# Side-chain preferences of an antibody Fv against a YdhG-like domain

This site on a YdhG-like domain-containing protein from Pseudomonadota mixes aromatic and charged side chains with glycine-containing loops. A binder must cover the nonpolar surface while compensating the polar groups that it removes from water.

Target sequence: MTSQRIHDLLSDIRLTSETHFQLVSQLRALIQTTVPGATDEVKYGGFLFSADGVPFCGVFAYSAHVSLEFGHGAAMPDPHHVLQGSGKLRRHIKLSSVDDIAHQHVALYIPLALEAARRA

Starting Fv: VH: QITLKESGPTLVKPTQTLTLTCTVSGFLLKEYDINWIRQPPGKALEWLGVIVGIGFTLYNAAFMSRLTITKDNSKNQVVLTMNNMDPVDTATYYCARDSELGFEYGLDYWGQGTLVTVSS VL: DIQMTQSPSSLSASVGDRVTITCKASQDKNFEVAWYQQKPGKAPKLLIYDNSKRHTGVPDRFSGSGYGTDFTFTISSLQPEDIATYFCQQIRFFTSTFGQGTKLEIK

The two are predicted to dock like this:
Amino acid sequence: MTSQRIHDLLSDIRLTSETHFQLVSQLRALIQTTVPGATDEVKYGGFLFSADGVPFCGVFAYSAHVSLEFGHGAAMPDPHHVLQGSGKLRRHIKLSSVDDIAHQHVALYIPLALEAARRA
Amino acid sequence: QITLKESGPTLVKPTQTLTLTCTVSGFLLKEYDINWIRQPPGKALEWLGVIVGIGFTLYNAAFMSRLTITKDNSKNQVVLTMNNMDPVDTATYYCARDSELGFEYGLDYWGQGTLVTVSS
Amino acid sequence: DIQMTQSPSSLSASVGDRVTITCKASQDKNFEVAWYQQKPGKAPKLLIYDNSKRHTGVPDRFSGSGYGTDFTFTISSLQPEDIATYFCQQIRFFTSTFGQGTKLEIK
């Protein structure tokens, strides 16, 4: 059931944009590699990632871009000044292509997001 | 105290443009998403659109051609503009705040609503 | 484009009864459901979010459940102050659709 919802969402994204599909797929793989044992589920039209029951980031494919969302982003260090957003807690990294994963230093921010979520 | 209050004309003529203002207090407008919802007398709630804390908007496809939502963070105001009003648009109009508690969504605070009547 | 159909449209029950209201989605498009109470002449009030979580201050008698396309809202023991119309809302990141409502009356 959870696996089917993930496959269905990936299929929907691919029908809309091959670029977004590749970006989402690589982000999912990077998150799971960076946080071993991270689980994902589909919620609110996106992929929500948790470690030990604590949600720490999400991946959402909008029409124009993919967003990596951090529910406690306001509490994260931002050493490369790539976090965007003005919400009370939520911050994000906006991505348009696979190259943006490295260019925006995403791998650094994933563990910071987990630490911020665990402290909340 | 968190409050939202809708204000604007209570009577408009067919073909006129409706402008409603939602004034908020007790929270920073830039930190929360504001939704507009309407309810025709005796009928269901109808979601119109949202302005996200970072300023982009999404609209119900049925209204997208004649609906604009804007905000002014310094005035704590969100403005709904709806062109070409018709008697079927007679409804109580609400603004509501999304809870935005990490990845948990729901409209936790609503304005009292304002009835707008569209007739000759 | 997801339609939410509530059942029943109206319902009469006695104080102390278990009340169940359902919402059925036209498609499983990876959304979540919230439930609202609207008393006559008032704005809606959030009761349940994320399918099953009670909003702060909501009494334990209110609960939600469901997955996929079938969602249920339950009042375990109806109280006189629970007279209202109840709405479900599907939420798919930033966009939403409401069900048509269920009017609840006391016998």

All structures here are computational predictions, and the outcomes are calculated from their interfaces rather than measured. Binder residues carry H: for the heavy chain or L: for the light chain, and target residues have no prefix. Numbering is sequential along each chain. Each variant is built on, and compared with, the best design so far.

## The tip of CDR-H3

The first variant carries H:G102D. The starting design has no reliable placement on the target, so its residues have no assignable contacts. The predicted effect on binding is a reduction. The variant's placement is also uncertain, leaving the cause unknown.

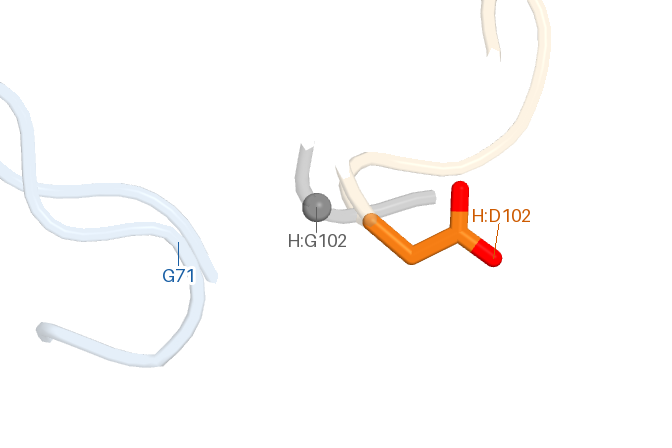
H:G102D is shown with target G71, with the old residue in gray, the new in orange and the target in blue. Each close-up shows one of several predicted models, with close polar atoms joined by dashes; the text follows the consensus of the predictions, so the two can differ.

The next variant pairs H:G102Q with H:F103Y, adding an amide side chain and a ring hydroxyl. On this prediction, the pair would make binding weaker. No settled binding mode emerges, and the two effects cannot be separated.

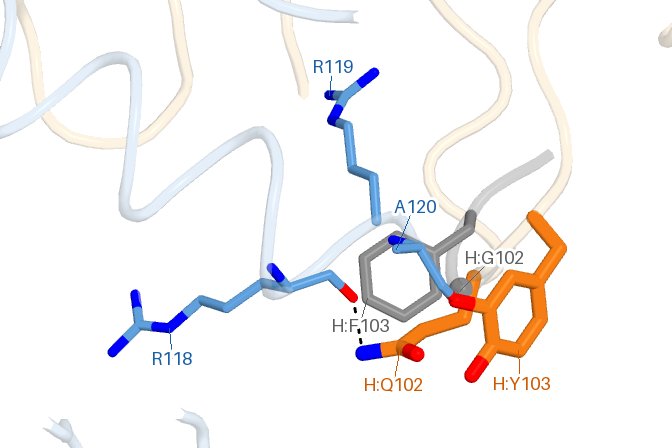
H:G102Q and H:F103Y are shown with target R118, R119 and A120, with the old binder overlaid on the new pose.

H:F103W enlarges the aromatic ring. Judged against the starting design, the variant's modelled hold on the target is looser. There are no dependable contacts to explain why.

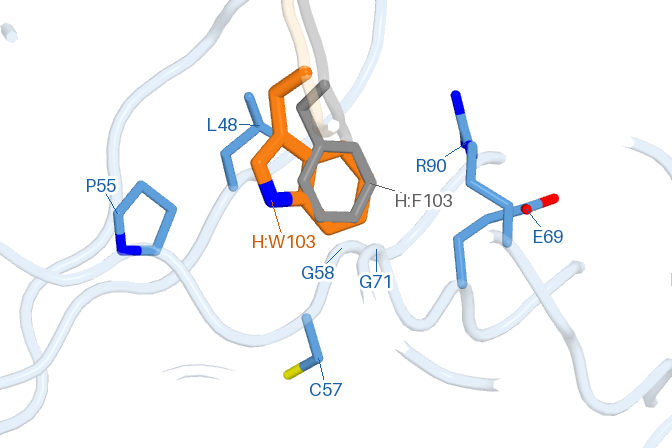
H:F103W is shown with target L48, P55, C57, G58, E69, G71 and R90.

H:F103L exchanges the same ring for a branched aliphatic group. The computed effect on binding is a reduction. The position of the Fv remains unresolved, and the starting design is retained.

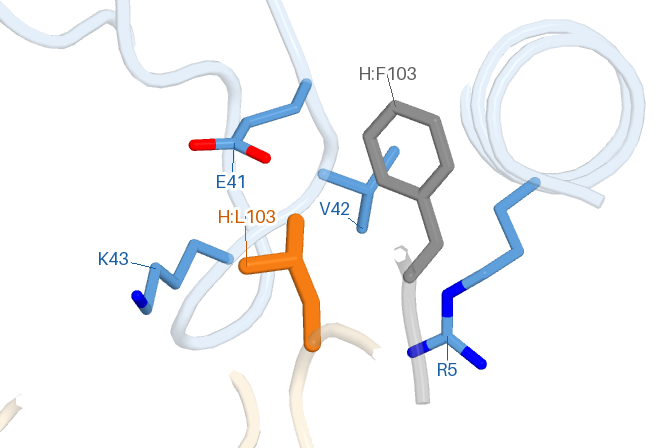
H:F103L is shown with target R5, E41, V42 and K43, with the old binder overlaid on the new pose.

## CDR-H2

H:I54D puts a carboxylate in place of an isoleucine whose contacts are undefined. On this prediction, it would make binding far stronger. The Fv now takes up a defined position, with H:D54 resting against G85 and hydrogen bonding to the backbone of S86. An acidic group probably suits this polar loop better than a hydrocarbon, which cannot replace displaced water as a bonding partner. This variant becomes the best design so far.

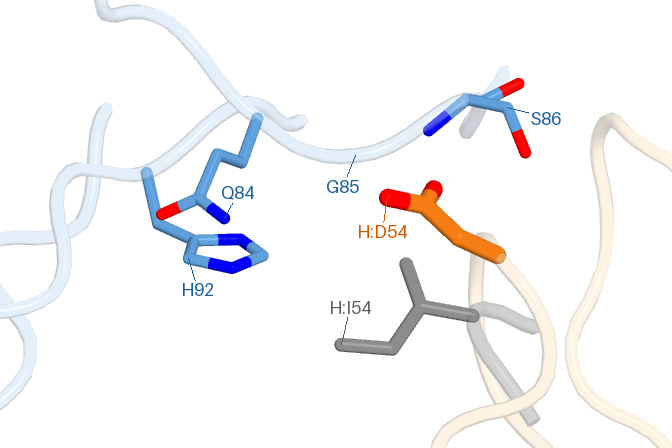
H:I54D is shown with target Q84, G85, S86 and H92.

## The light-chain loops and CDR-H3

L:F94Y adds a hydroxyl to a CDR-L3 ring that only grazes Y62. The variant's predicted hold is neither appreciably firmer nor looser. The tyrosine lies more fully against Y62, apparently for little net gain, and it is not kept.

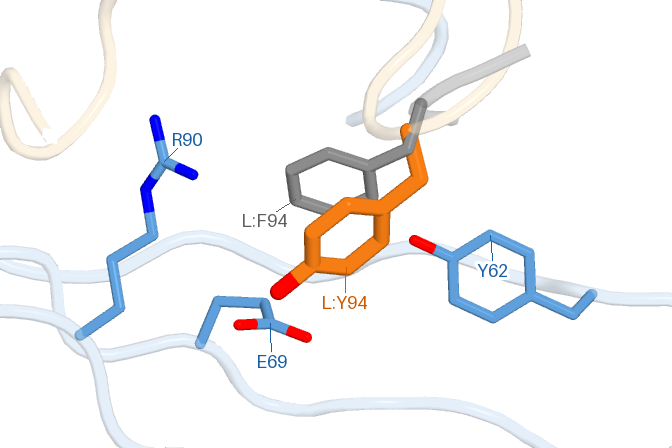
L:F94Y is shown with target Y62, E69 and R90.

H:F103Y is next combined with L:E32Y in CDR-L1. H:F103 sits among L48, C57, G58, E69, F70 and G71, while L:E32 contacts K43 and Y44 and hydrogen bonds to the Y44 backbone. The predicted effect on binding is a large reduction. H:Y103 makes hydrogen bonds to the backbone of F56, C57 and G71, and new backbone bonds link H:D54 to S86 and H:E104 to R90. However, L:Y32 keeps only its packing, L:N30 loses its backbone pairing with Y44 and G45, and L:R92 leaves G45. Disruption along this loop may outweigh the gains, although neither substitution can be blamed alone.

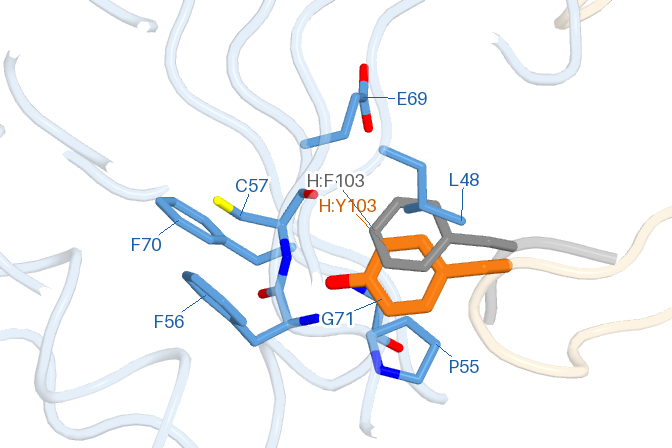
H:F103Y is shown with target L48, P55, F56, C57, E69, F70 and G71.

L:D50G removes a CDR-L2 carboxylate that forms a salt bridge with K43 and a hydrogen bond with Y44. On this prediction, binding would be far weaker. The Fv can no longer be placed reliably, which suggests that these interactions help to anchor it.

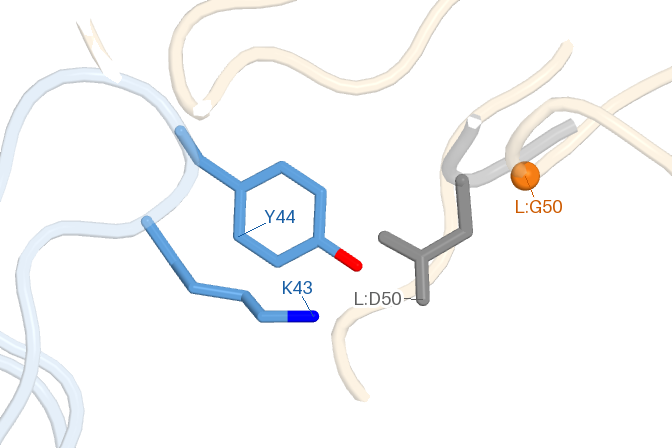
L:D50G is shown with target K43 and Y44.

## Around the target's S86 and Y44 loops

H:D54S puts a neutral hydroxyl in place of the carboxylate that meets G85 and the S86 backbone. Judged against the best design so far, the variant's modelled hold is looser. Serine only brushes S86, perhaps because it lacks the reach or the charge to maintain the hydrogen bond.

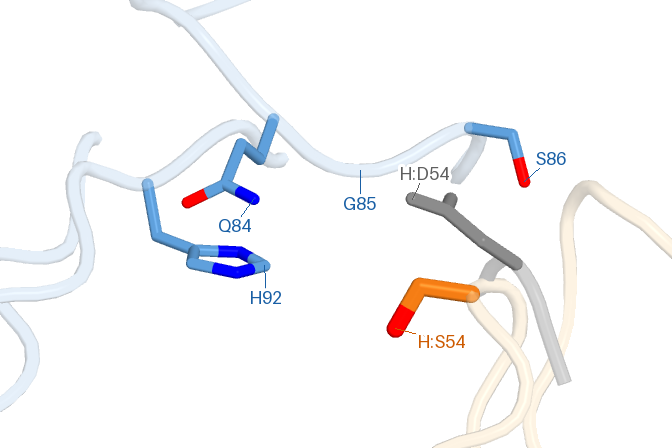
H:D54S is shown with target Q84, G85, S86 and H92.

H:E31Q and L:D50Y each remove a negative charge. H:E31, in CDR-H1, lies against G87 and K88 and pairs backbone to backbone with K88, while L:D50 bonds to K43 and Y44. The computed effect on binding is a reduction. Both new residues still touch the same neighbours, but the hydrogen bonds and salt bridge disappear. Packing seems a poor replacement for those polar links, though each substitution's share is unknown.

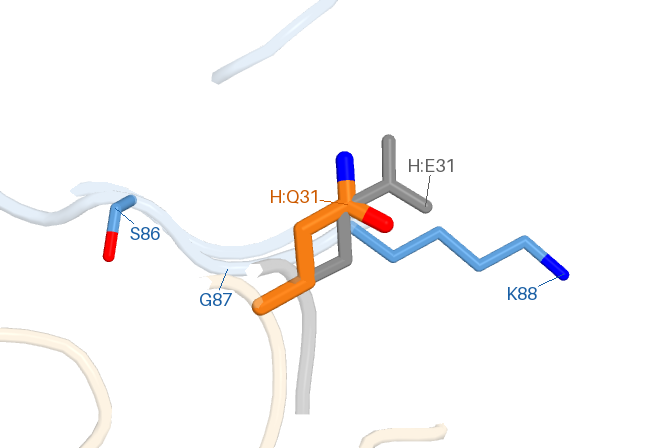
H:E31Q is shown with target S86, G87 and K88.

H:Y105P replaces a CDR-H3 tyrosine that contacts Y44 and R90 and bonds to Y44 through its own backbone. On this prediction, the substitution would weaken binding. Only the packing with Y44 survives, plausibly because proline has neither the long reach nor the backbone NH of tyrosine.

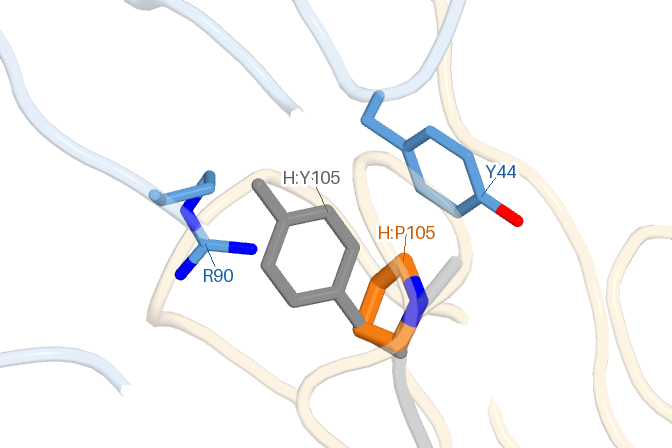
H:Y105P is shown with target Y44 and R90.

H:D54E lengthens the acidic side chain beside G85 and S86. The variant's expected hold is about the same, and aspartate stays. Glutamate, like serine, makes only glancing contact with S86. Since it fares better than serine, negative charge may matter more here than the particular hydrogen bond.

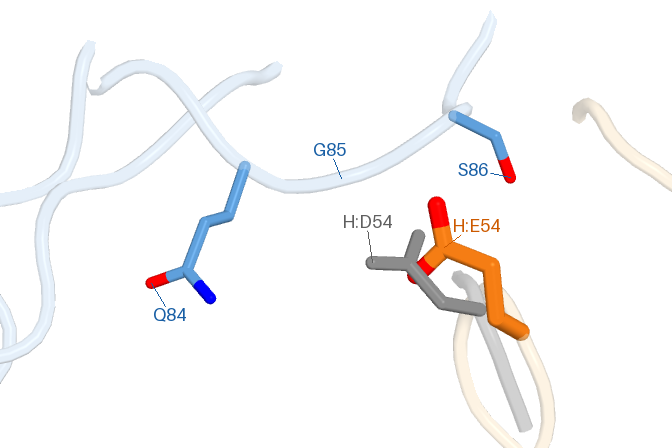
H:D54E is shown with target Q84, G85 and S86.

H:K30N, in CDR-H1, is paired with L:E32V. The backbone of H:K30 bonds to S86, and L:E32 lies against K43 and Y44 while bonding to the Y44 backbone. The predicted effect on binding is a reduction. H:N30 preserves the S86 bond, whereas L:V32 retains packing alone. Elsewhere, the H:F103 backbone gains a bond to Y44 and L:F94 reaches R90, but the H:G102 backbone loses its bond to R90. Loss of the glutamate is a plausible cause, although it is never tested alone.

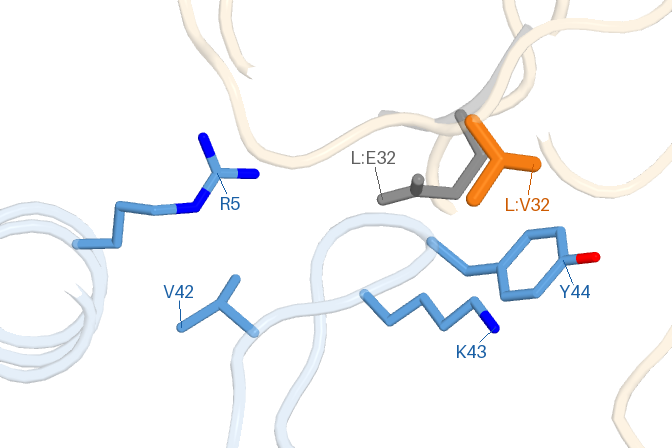
L:E32V is shown with target R5, V42, K43 and Y44.

## Around target G87, R90 and Y62

H:S99I changes a CDR-H3 serine that has no persistent contact with the target. On this prediction, it would make binding stronger. The backbones of H:I99 and H:E104 now bond to R90, and H:E100 meets L89, while H:D54 slips from G85 and H:F103 from G58. The branched side chain may act indirectly by shaping the loop. H:S99I is carried forward with H:I54D.

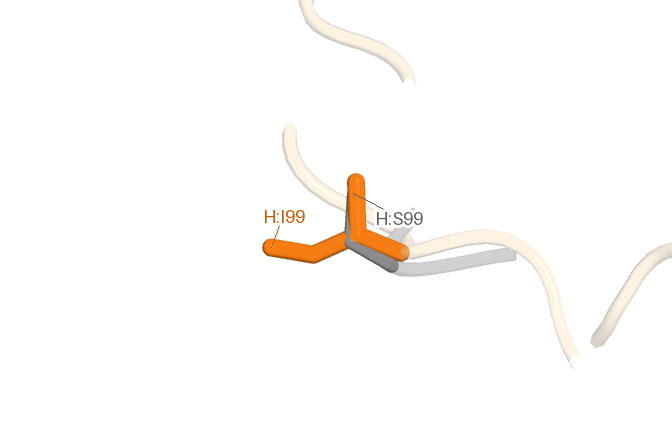
H:S99I is shown with no target residue near enough to be drawn.

H:G53D adds a carboxylate to CDR-H2 where glycine scarcely reaches S86. The variant's computed hold on the target is firmer. H:D53 settles against S86 and G87, hydrogen bonds to both their backbones, and also bonds to S86 through its own. H:D54 gains a salt bridge with K94, and the bond from L:E32 to the Y44 backbone, evidently intermittent, reappears. Better pairing with the loop's backbone probably contributes, and the substitution is kept.

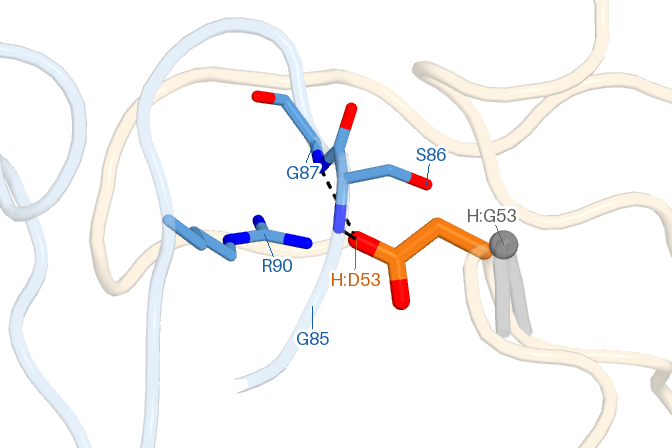
H:G53D is shown with target G85, S86, G87 and R90.

H:V52R and L:F93R place arginines in CDR-H2 and CDR-L3. H:V52 has no lasting target contact, while L:F93 touches F60 and Y62 and pairs with the Y44 backbone. The predicted effect on binding is an improvement. Both arginines form salt bridges with E69, and H:R52 packs against and hydrogen bonds to Y62. L:R93 keeps the F60 contact and backbone pairing but approaches the like-charged R90, and H:Y105 and L:E32 lose their hydrogen bonds to Y44. Pairing with E69 seems to outweigh these costs. Both substitutions are kept, with their separate contributions unresolved.

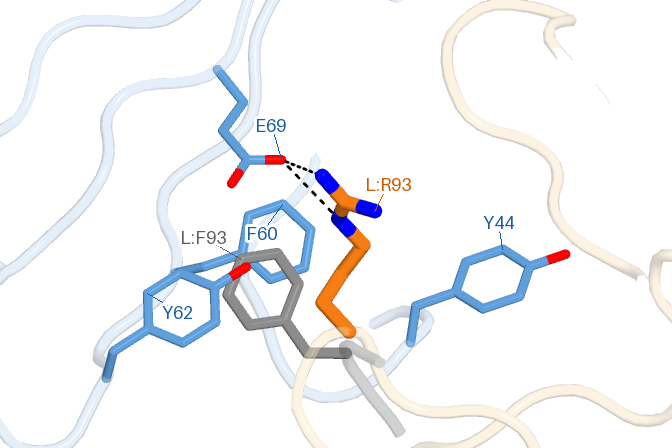
L:F93R is shown with target Y44, F60, Y62 and E69.

H:L101M alters a CDR-H3 leucine in marginal contact with L89 and R90. On this prediction, binding would be essentially no different. Methionine touches the same residues just as lightly, suggesting that neither side chain contributes much, and leucine is retained.

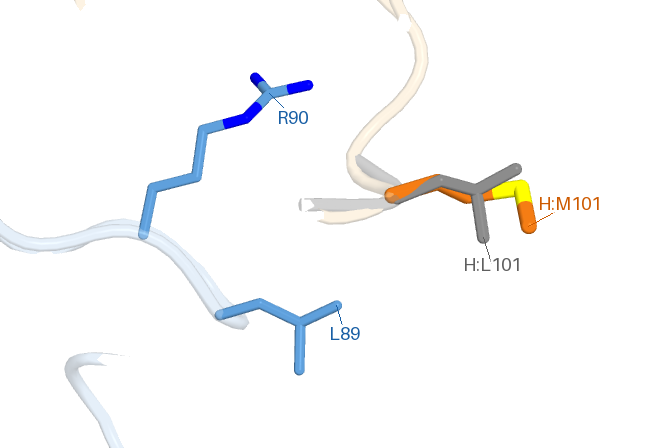
H:L101M is shown with target L89 and R90.

## The whole interface

The best design overall carries H:V52R, H:G53D, H:I54D, H:S99I and L:F93R. Its interface is modelled with confidence, and its predicted binding is far better than that of the starting Fv.

Final Fv: VH: QITLKESGPTLVKPTQTLTLTCTVSGFLLKEYDINWIRQPPGKALEWLGVIRDDGFTLYNAAFMSRLTITKDNSKNQVVLTMNNMDPVDTATYYCARDIELGFEYGLDYWGQGTLVTVSS VL: DIQMTQSPSSLSASVGDRVTITCKASQDKNFEVAWYQQKPGKAPKLLIYDNSKRHTGVPDRFSGSGYGTDFTFTISSLQPEDIATYFCQQIRRFTSTFGQGTKLEIK

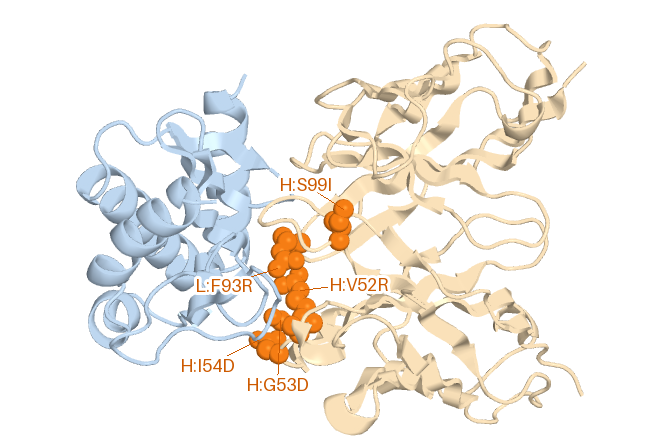
The final complex is shown with the target in pale blue, the binder in pale orange and the side chains that differ from the start as orange spheres.

The predictions favor charge matched to each part of the site. They prefer aspartate at H:53 for the backbone of S86 and G87, a carboxylate at H:54 near H92 and K94, and aspartate at L:50 for K43 and Y44. Arginines at H:52 and L:93, assessed only together, complement E69. Retaining L:E32 also appears preferable, on the evidence of paired substitutions.

The modelled packing draws on H:F103, against L48, P55 to C57 and E69 to G71, and on H:Y105, against Y44 and R90. No replacement for H:F103 helps, although each is tested either without a settled pose or alongside another change. Isoleucine is favored over serine at H:99, probably because it helps present the CDR-H3 backbone to R90. Conservative changes at H:101 and L:94 make little difference.

The predictions disfavor removing the charge at H:54 or L:50, placing proline at H:105, and disturbing the backbone pairing of L:N30 with Y44 and G45. They favor new contacts that leave these anchors in place.